# Nanobody substitutions against a helix-turn-helix conjugative transposon-like domain

The target was a helix-turn-helix conjugative transposon-like domain-containing protein from the Terrabacteria group, possibly a single domain of the full protein. The site lay across two helical stretches and an adjoining loop.

Target sequence: MTYETVVAATHGDPVAAEEVLEHFDSAIDGLCTHAFVDEGGHTEYGVDTQMKTEMQGRLLTAMLHFKP

Starting nanobody (VHH) sequence: QVQLVESGGGPVEAGGSLRLSCAASGRTSNILFMAWFRQAPGKEREFLSVLLWDVDGTSIADSVKGRFTMSRDPAKITVYLQMNGLKPEDTAVYYCAARTNVSGPRVRDPRAYLDWGQGTQVTVSS

A model of the two together, with the target as the first chain:
Amino acid sequence: MTYETVVAATHGDPVAAEEVLEHFDSAIDGLCTHAFVDEGGHTEYGVDTQMKTEMQGRLLTAMLHFKP
Amino acid sequence: QVQLVESGGGPVEAGGSLRLSCAASGRTSNILFMAWFRQAPGKEREFLSVLLWDVDGTSIADSVKGRFTMSRDPAKITVYLQMNGLKPEDTAVYYCAARTNVSGPRVRDPRAYLDWGQGTQVTVSS
């Protein structure tokens, strides 16, 4: 991910923001993963999509206010 | 699932203007991007513009830059496409689309979007 992409994302460019969100996608999935118990009583792990969308929005909003 | 309803299309004379609206309802808190596409008879859907919902950032296709602009009203969960200097070649069905993830096709590709409106017809006469 280039410096130019990061700068464009901090200005709200949708194409650049897509690249930033994709770059952090697996890390955000990890932070949003919960343990669930299925109908058979087995523990399963899954991504909480509502939480993920909120974290993605927080990342984007934080980037707009980021000043080195 | 997000429900999308476009409005504001219709007949217009060349050189005229229209403003399209797309109201979203349903699970709107998950929306990351909203976009406008159009499809002329016998052609594939064409990307026009995309808006990054959380920060109100936009990108416009080069073919319509300077004539079309995209905006939003967050209180109404609605996006707009302002179309100026309309030409007969702008005649098409205009579609609103919503995207909730970043996996798969890129944001300008219609395949990136799972939720679509029914479309609104714009007809530009000479």
């Amino acid at each position: 991910m280039t410096y130019e992409t990061v700068v464009a994302a901090t200005h709200g460019d949708p194409v650049a923001a897509e690249e930033v969100l994709e770059h952090f996608d697996s890390a955000i999935d990890g932070l949003c993963t919960h343990a669930f118990v299925d109908e058979g009583g087995h523990t399963e792990y899954g991504v909480d999509t509502q939480m993920k969308t909120e974290m993605q929005g927080r990342l984007l909003t934080a980037m707009l206010h980021f000043k080195p | 699932q997000v429900q999308l309803v476009e409005s504001g299309g219709g007949p217009v004379e060349a050189g005229g203007s229209l403003r399209l609206s797309c109201a979203a309802s349903g699970r709107t808190s998950n929306i990351l991007f909203m976009a406008w596409f159009r499809q002329a008879p016998g052609k594939e859907r064409e990307f026009l513009s995309v808006l990054l919902w959380d920060v109100d950032g936009t990108s416009i296709a080069d073919s319509v830059k300077g004539r079309f602009t995209m905006s939003r009203d967050p209180a109404k969960i609605t996006v707009y496409l302002q179309m100026n200097g309309l030409k007969p070649e702008d005649t098409a069905v205009y579609y609103c689309a919503a995207r909730t993830n970043v996996s798969g096709p890129r944001v300008r590709d219609p395949r990136a979007y799972l939720d679509w409106g029914q479309g609104t017809q714009v007809t530009v006469s000479s």

The structures and outcomes here came from modelling and remain unverified by experiment. Numbering runs sequentially along each chain rather than by an antibody scheme.

One helical stretch of the site ran from Pro14 to Asp25 and the other from Thr53 to Leu64, with Gly12 and Asp13 in the loop. Each mutant was made from, and compared with, the working design: the best one up to that point.

## S29P/L32I/V55E

S29P/L32I/V55E came out far behind the starting design in the prediction, with no reliable binding pose. In the binder's CDR1, Ser29 had grazed target Thr53 and Leu32 had rested against target Gln56. Val55 in CDR2 had covered target Leu60 and Leu64. A charged glutamate probably suited those leucines poorly, although the CDR1 substitutions may also have contributed.

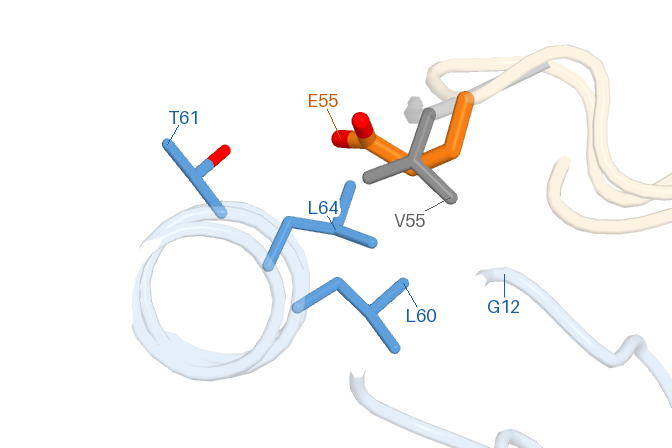
V55E near target Leu60, Thr61 and Leu64, with the old side chain gray, the new one orange and target residues blue. Only one of the repeated predictions is pictured each time, with dashes for its possible hydrogen bonds; the description keeps to bonds found in a majority of the models.

## L32M/F33I

The prediction put L32M/F33I far behind, and the model could not place it confidently. Binder Leu32 had contacted target Gln56, while Phe33 had lain against target Pro14 and Glu18. Both replacements were hydrophobic, which suggested that shape mattered at one or both of these CDR1 positions.

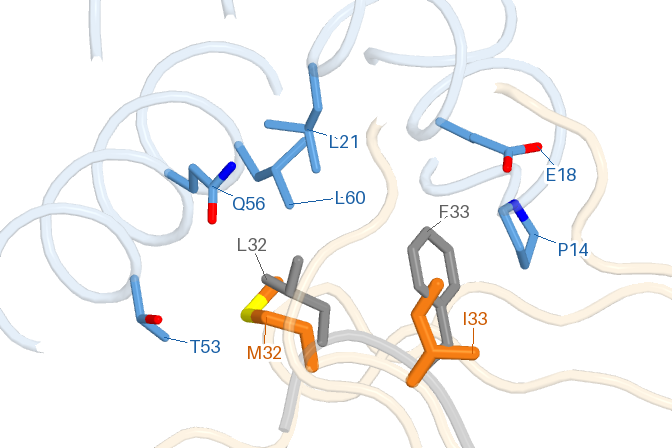
L32M/F33I laid onto the earlier design's pose, near target Pro14, Glu18, Leu21 and Gln56.

## L52P/G57F/R106K

L52P/G57F/R106K fell behind in the prediction, its pose uncertain. In CDR2, Leu52 had bridged target Pro14, Ala17 and Leu60, and the binder's Gly57 had skimmed target Gly12 and Pro14. Arg106 in CDR3 had formed salt bridges with target Glu18 and Glu22. Lysine kept that charge, but proline may have distorted CDR2, or phenylalanine may have crowded the target loop.

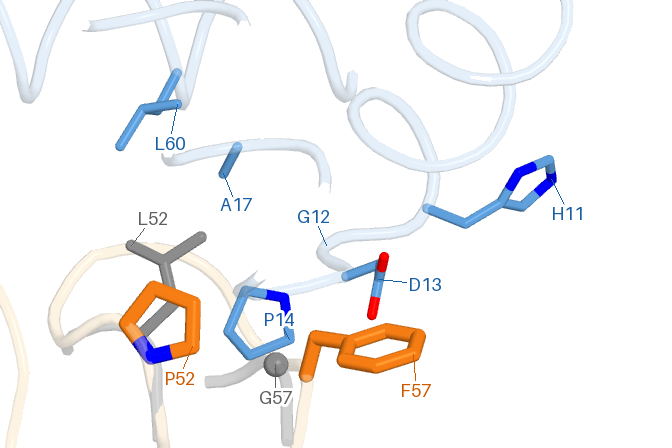
L52P/G57F laid onto the earlier design's pose, near target Gly12, Pro14, Ala17 and Leu60.

## S29D/D54I/G57S

S29D/D54I/G57S came out about level in the prediction and was not kept. Binder Ser57 packed against target Gly12 and hydrogen-bonded to its backbone. Ile54 retained the aspartate's contact with target Gly57 and reached Leu60, but binder Val55 lost Leu60. Asp29, like the serine, only brushed target Thr53. Gains and losses may have cancelled.

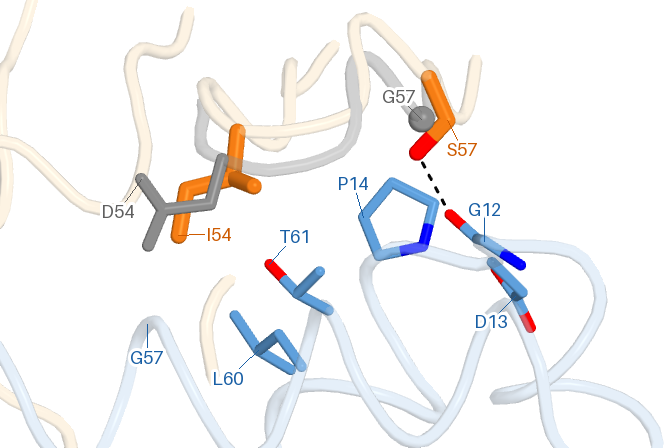
D54I/G57S near target Gly12, Pro14, Gly57 and Leu60.

## F33L/T58D

F33L/T58D landed far behind in the prediction and lacked a dependable pose. Leucine removed the binder's aromatic ring from target Pro14 and Glu18. Aspartate put a charge where Thr58 of CDR2 had lightly touched target Gly12 and Pro14. Aromatic rings pack well against proline, so losing Phe33 was a plausible cause, though not an isolated one.

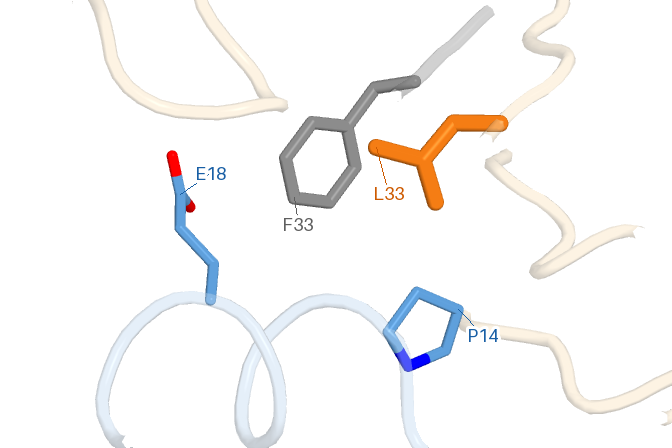
F33L near target Pro14 and Glu18.

## G57F/T58S/S59K

With G57F/T58S/S59K, the binder came out behind in the prediction and had no convincing pose. Its Gly57 and Thr58 had skirted target Gly12 and Pro14, and Ser59 had packed against Pro14. Phenylalanine and lysine probably needed more room than this close approach allowed.

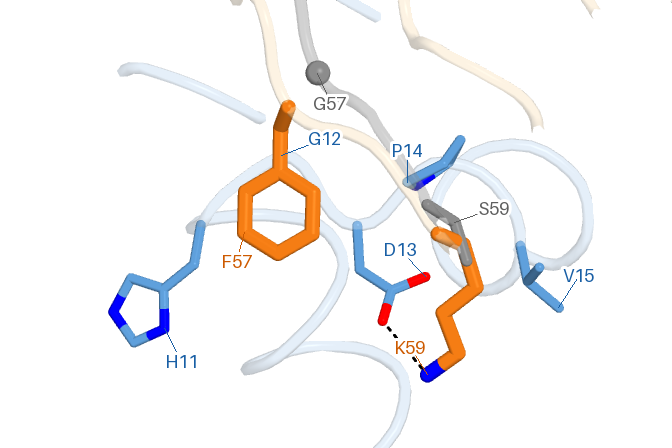
G57F and S59K near target Gly12, Asp13 and Pro14.

## G57S/R106N

G57S/R106N came out ahead in the prediction and became the working design. Binder Ser57 again sat against target Gly12 and hydrogen-bonded to its backbone, as a small hydroxyl side chain can. Asn106 had no lasting target contact, so the arginine's salt bridges to target Glu18 and Glu22 disappeared. So did the backbone hydrogen bond from binder Val107 to Glu18. These interactions were evidently dispensable here, and the serine was the likelier source of the gain.

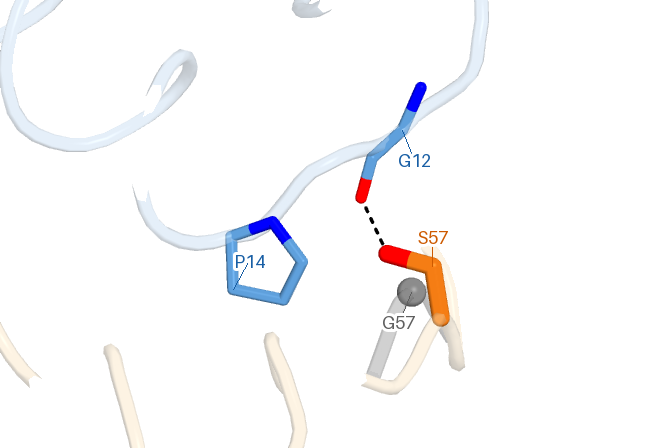
G57S near target Gly12 and Pro14.

## S29D/M34L/D56G

The prediction placed S29D/M34L/D56G ahead, and all three substitutions were carried forward. Binder Asp29 still only grazed target Thr53, and neither position 34 in CDR1 nor 56 in CDR2 held a stable contact before or after. The contacts did not explain the gain, which may have come from the conformation of the binder's loops.

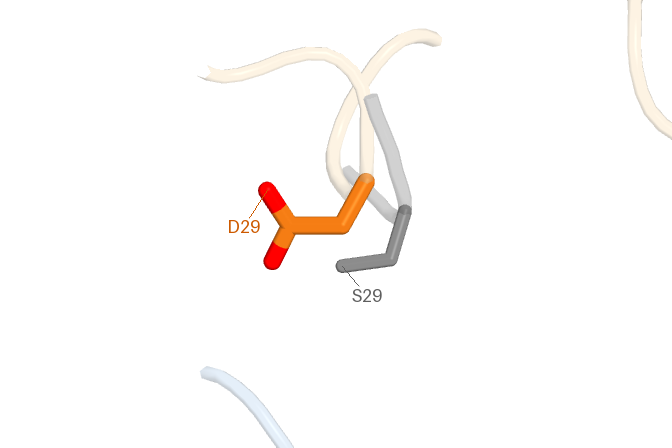
S29D, with no target residue close enough to be drawn.

## N30L/P105R/V107W

N30L/P105R/V107W finished far behind in the prediction. In CDR1, Leu30 replaced the asparagine's hydrogen bond to target Thr53 with simple packing. In CDR3, Arg105 only skimmed target Glu18 and Glu22, while Trp107 met Val15 and Glu18 as the valine had.

Other contacts shifted. Binder Leu32 gained target Leu60, and Leu52 exchanged Ala17 for Gly12 and Leu64. Binder Arg99 stopped packing against Glu18, and Val102 lost Asp25. The bulkier CDR3 may have pushed the binder into a poorer fit.

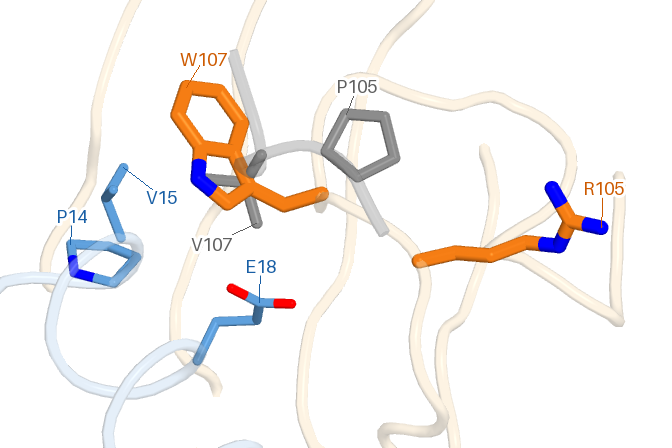
P105R and V107W near target Pro14, Val15 and Glu18.

## I31L/P110Y

I31L/P110Y came out behind in the prediction. Neither binder position 31 in CDR1 nor 110 in CDR3 engaged the target consistently, before or after. However, neighboring Asn30 lost its hydrogen bond to target Thr53, hinting at an indirect change in CDR1.

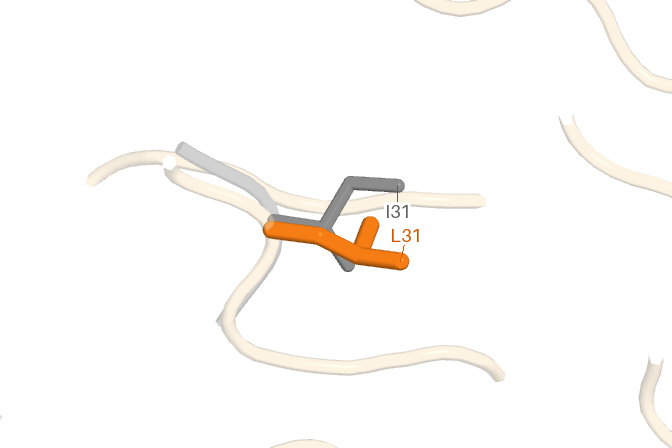
I31L, with no target residue close enough to be drawn.

## D29S/D54I

In the prediction, D29S/D54I trailed the working design. Restoring binder Ser29 left the faint contact with target Thr53 unchanged. Ile54 contacted target Gly57 and Leu60, where the aspartate by then met only Leu60, but Arg108 in CDR3 lost target Val15. Isoleucine's extra packing had now appeared twice without a net gain, though never as a lone substitution.

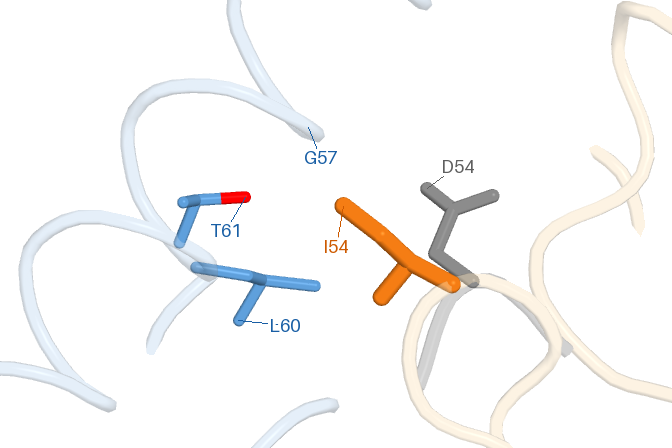
D54I near target Gly57, Leu60 and Thr61.

## N30R/F33Q/R108Y

N30R/F33Q/R108Y dropped far behind in the prediction, without a trustworthy pose. It altered the binder residues that had hydrogen-bonded to target Thr53 (Asn30), covered Pro14 and Glu18 (Phe33), and leaned on Val15 (Arg108). Polar glutamine was probably a poor stand-in for the ring, but any of the three could have contributed.

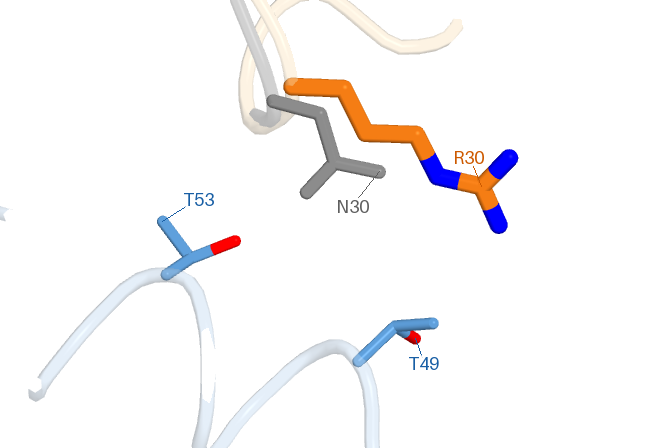
N30R laid onto the earlier design's pose, near target Thr49 and Thr53.

## D54G/G104L

The prediction left D54G/G104L far behind, with its placement unresolved. Glycine removed the binder side chain that had rested on target Leu60 and may have loosened CDR2. Leucine added bulk where CDR3's Gly104 had just reached target Glu22, and may have hindered a turn that needed glycine.

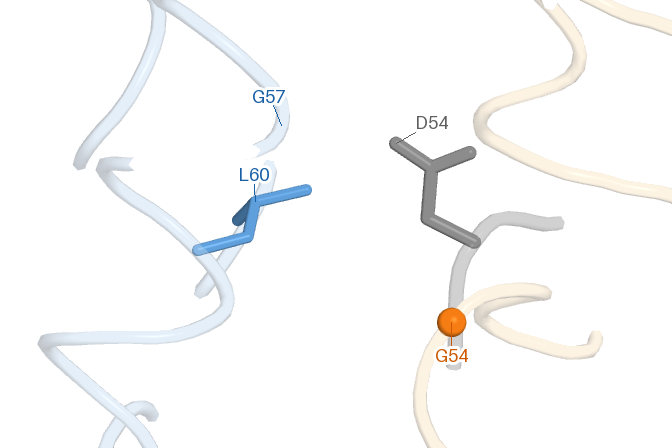
D54G near target Gly57 and Leu60.

## L52A/D54A/P110Y

L52A/D54A/P110Y moved ahead in the prediction and became the working design. Binder Ala52 kept target Pro14 but gave up Ala17 and Leu60, and Ala54 lay against target Gly57 instead of Leu60. Other binder residues took over: Phe33 gained Ala17 and Leu21, and Val55 regained Leu60. The smaller side chains may have let these hydrophobic residues settle closer.

Binder Tyr110 again stayed out of steady contact, and Asn30 again lost its hydrogen bond to target Thr53. Neither feature of the earlier I31L/P110Y mutant therefore ruled out a gain.

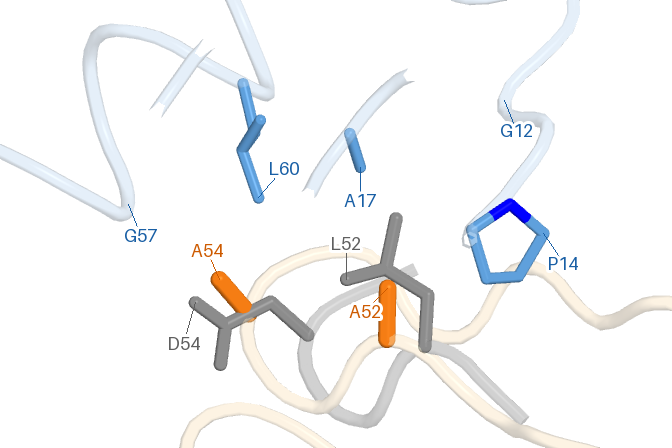
L52A/D54A near target Pro14, Ala17, Gly57 and Leu60.

## V102A/V107S/R108G

V102A/V107S/R108G came out far behind in the prediction, and no pose was well supported. In CDR3, Val102 had lain against target Leu21, Glu22 and Asp25, Val107 against Pro14, Val15 and Glu18, and Arg108 against Val15. Shrinking all three probably stripped away much of the packing along that helix.

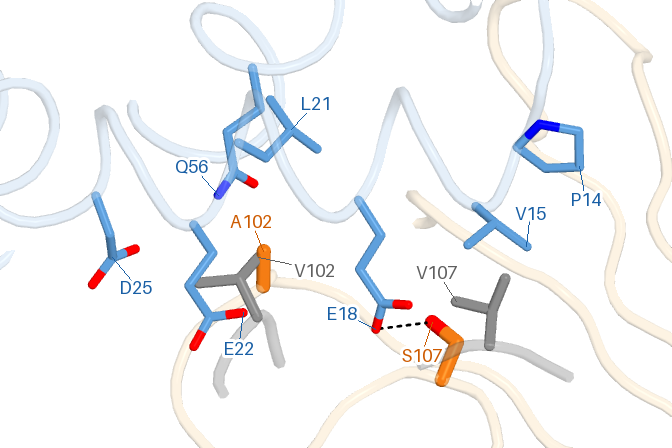
V102A and V107S near target Val15, Glu18, Leu21, Glu22 and Asp25.

## T58E/N106I

T58E/N106I ended up behind in the prediction. Binder Glu58 grazed target Pro14 as the threonine had, and Ile106, like the asparagine, made no lasting contact. The contacts offered no explanation. Added negative charge near an acidic target was one possibility, and an exposed hydrophobic side chain another.

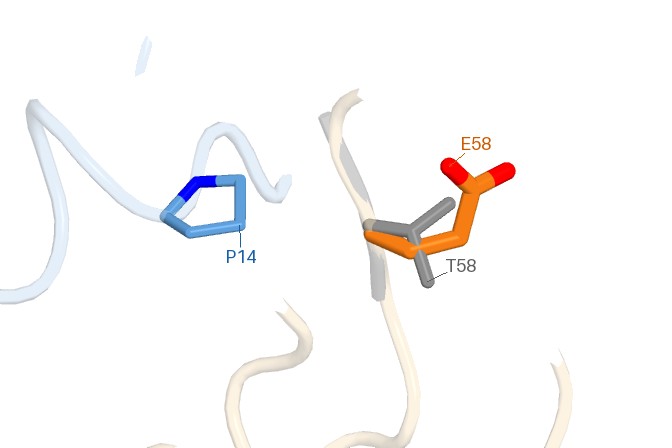
T58E near target Pro14.

## L32E/F33W/S103H

The prediction set L32E/F33W/S103H far behind, with no credible pose. Binder Leu32 had by then contacted target Leu21 and Gln56, and Phe33 had spanned Pro14, Ala17, Glu18 and Leu21. Ser103 in CDR3 had only brushed target Glu18 and Glu22. Glutamate brought charge to a partly hydrophobic surface, and tryptophan may have been too large for the space phenylalanine filled.

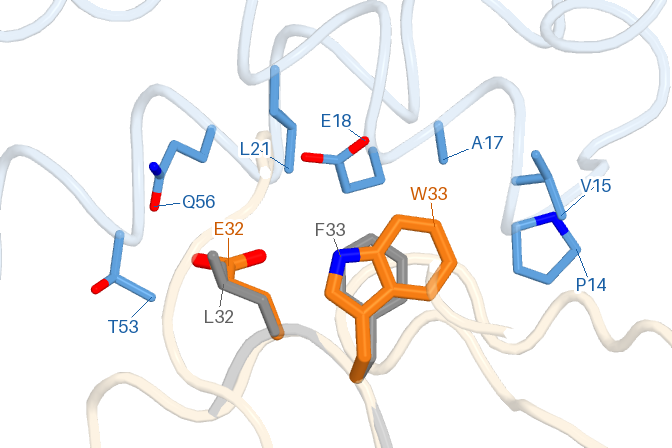
L32E/F33W laid onto the earlier design's pose, near target Pro14, Glu18, Leu21 and Gln56.

## Final design

The best design overall was the L52A/D54A/P110Y mutant, which carried S29D/M34L/L52A/D54A/D56G/G57S/R106N/P110Y relative to the start. It came out far ahead of the starting nanobody in the prediction, with a confidently modelled interface.

Final sequence: QVQLVESGGGPVEAGGSLRLSCAASGRTDNILFLAWFRQAPGKEREFLSVLAWAVGSTSIADSVKGRFTMSRDPAKITVYLQMNGLKPEDTAVYYCAARTNVSGPNVRDYRAYLDWGQGTQVTVSS

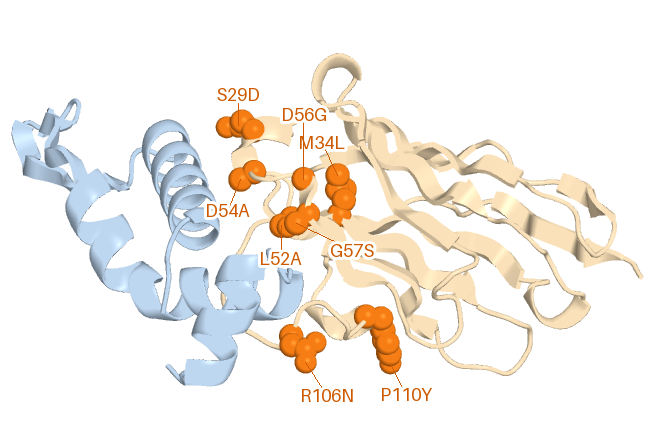
The whole final complex, with the target pale blue, the binder pale orange and the side chains that differ from the start as orange spheres.

## What the predictions favored

The predictions favored hydrophobic packing across both helical stretches. Binder Phe33 covered target Pro14, Ala17, Glu18 and Leu21, with Leu32 beside it on Leu21 and Gln56. Val55 covered target Leu60, Thr61 and Leu64. Every mutant that altered one of these three came out far behind, although each also carried other substitutions.

The rest of the CDR2 face favored compact side chains: Val50, Ala52 and Ser59 around target Pro14, Ala54 against target Gly57, and Ser57 to hydrogen-bond to the Gly12 backbone. In CDR3, Val102 and Val107 supplied medium-sized hydrophobic groups along the Pro14 to Asp25 helix, with Arg108 against Val15. Binder Arg99 paired with target Glu18, whereas the salt bridges from position 106 were not needed.

Since substitutions were always made together, the warnings are inferences. The predictions argued against reshaping binder positions 32 and 33, putting charge at 32, 55 or 58, and placing proline at 52 or glycine at 54. They also disfavored bulky residues at 57 and 59, and either enlarging or stripping down the CDR3 side chains that faced the helix.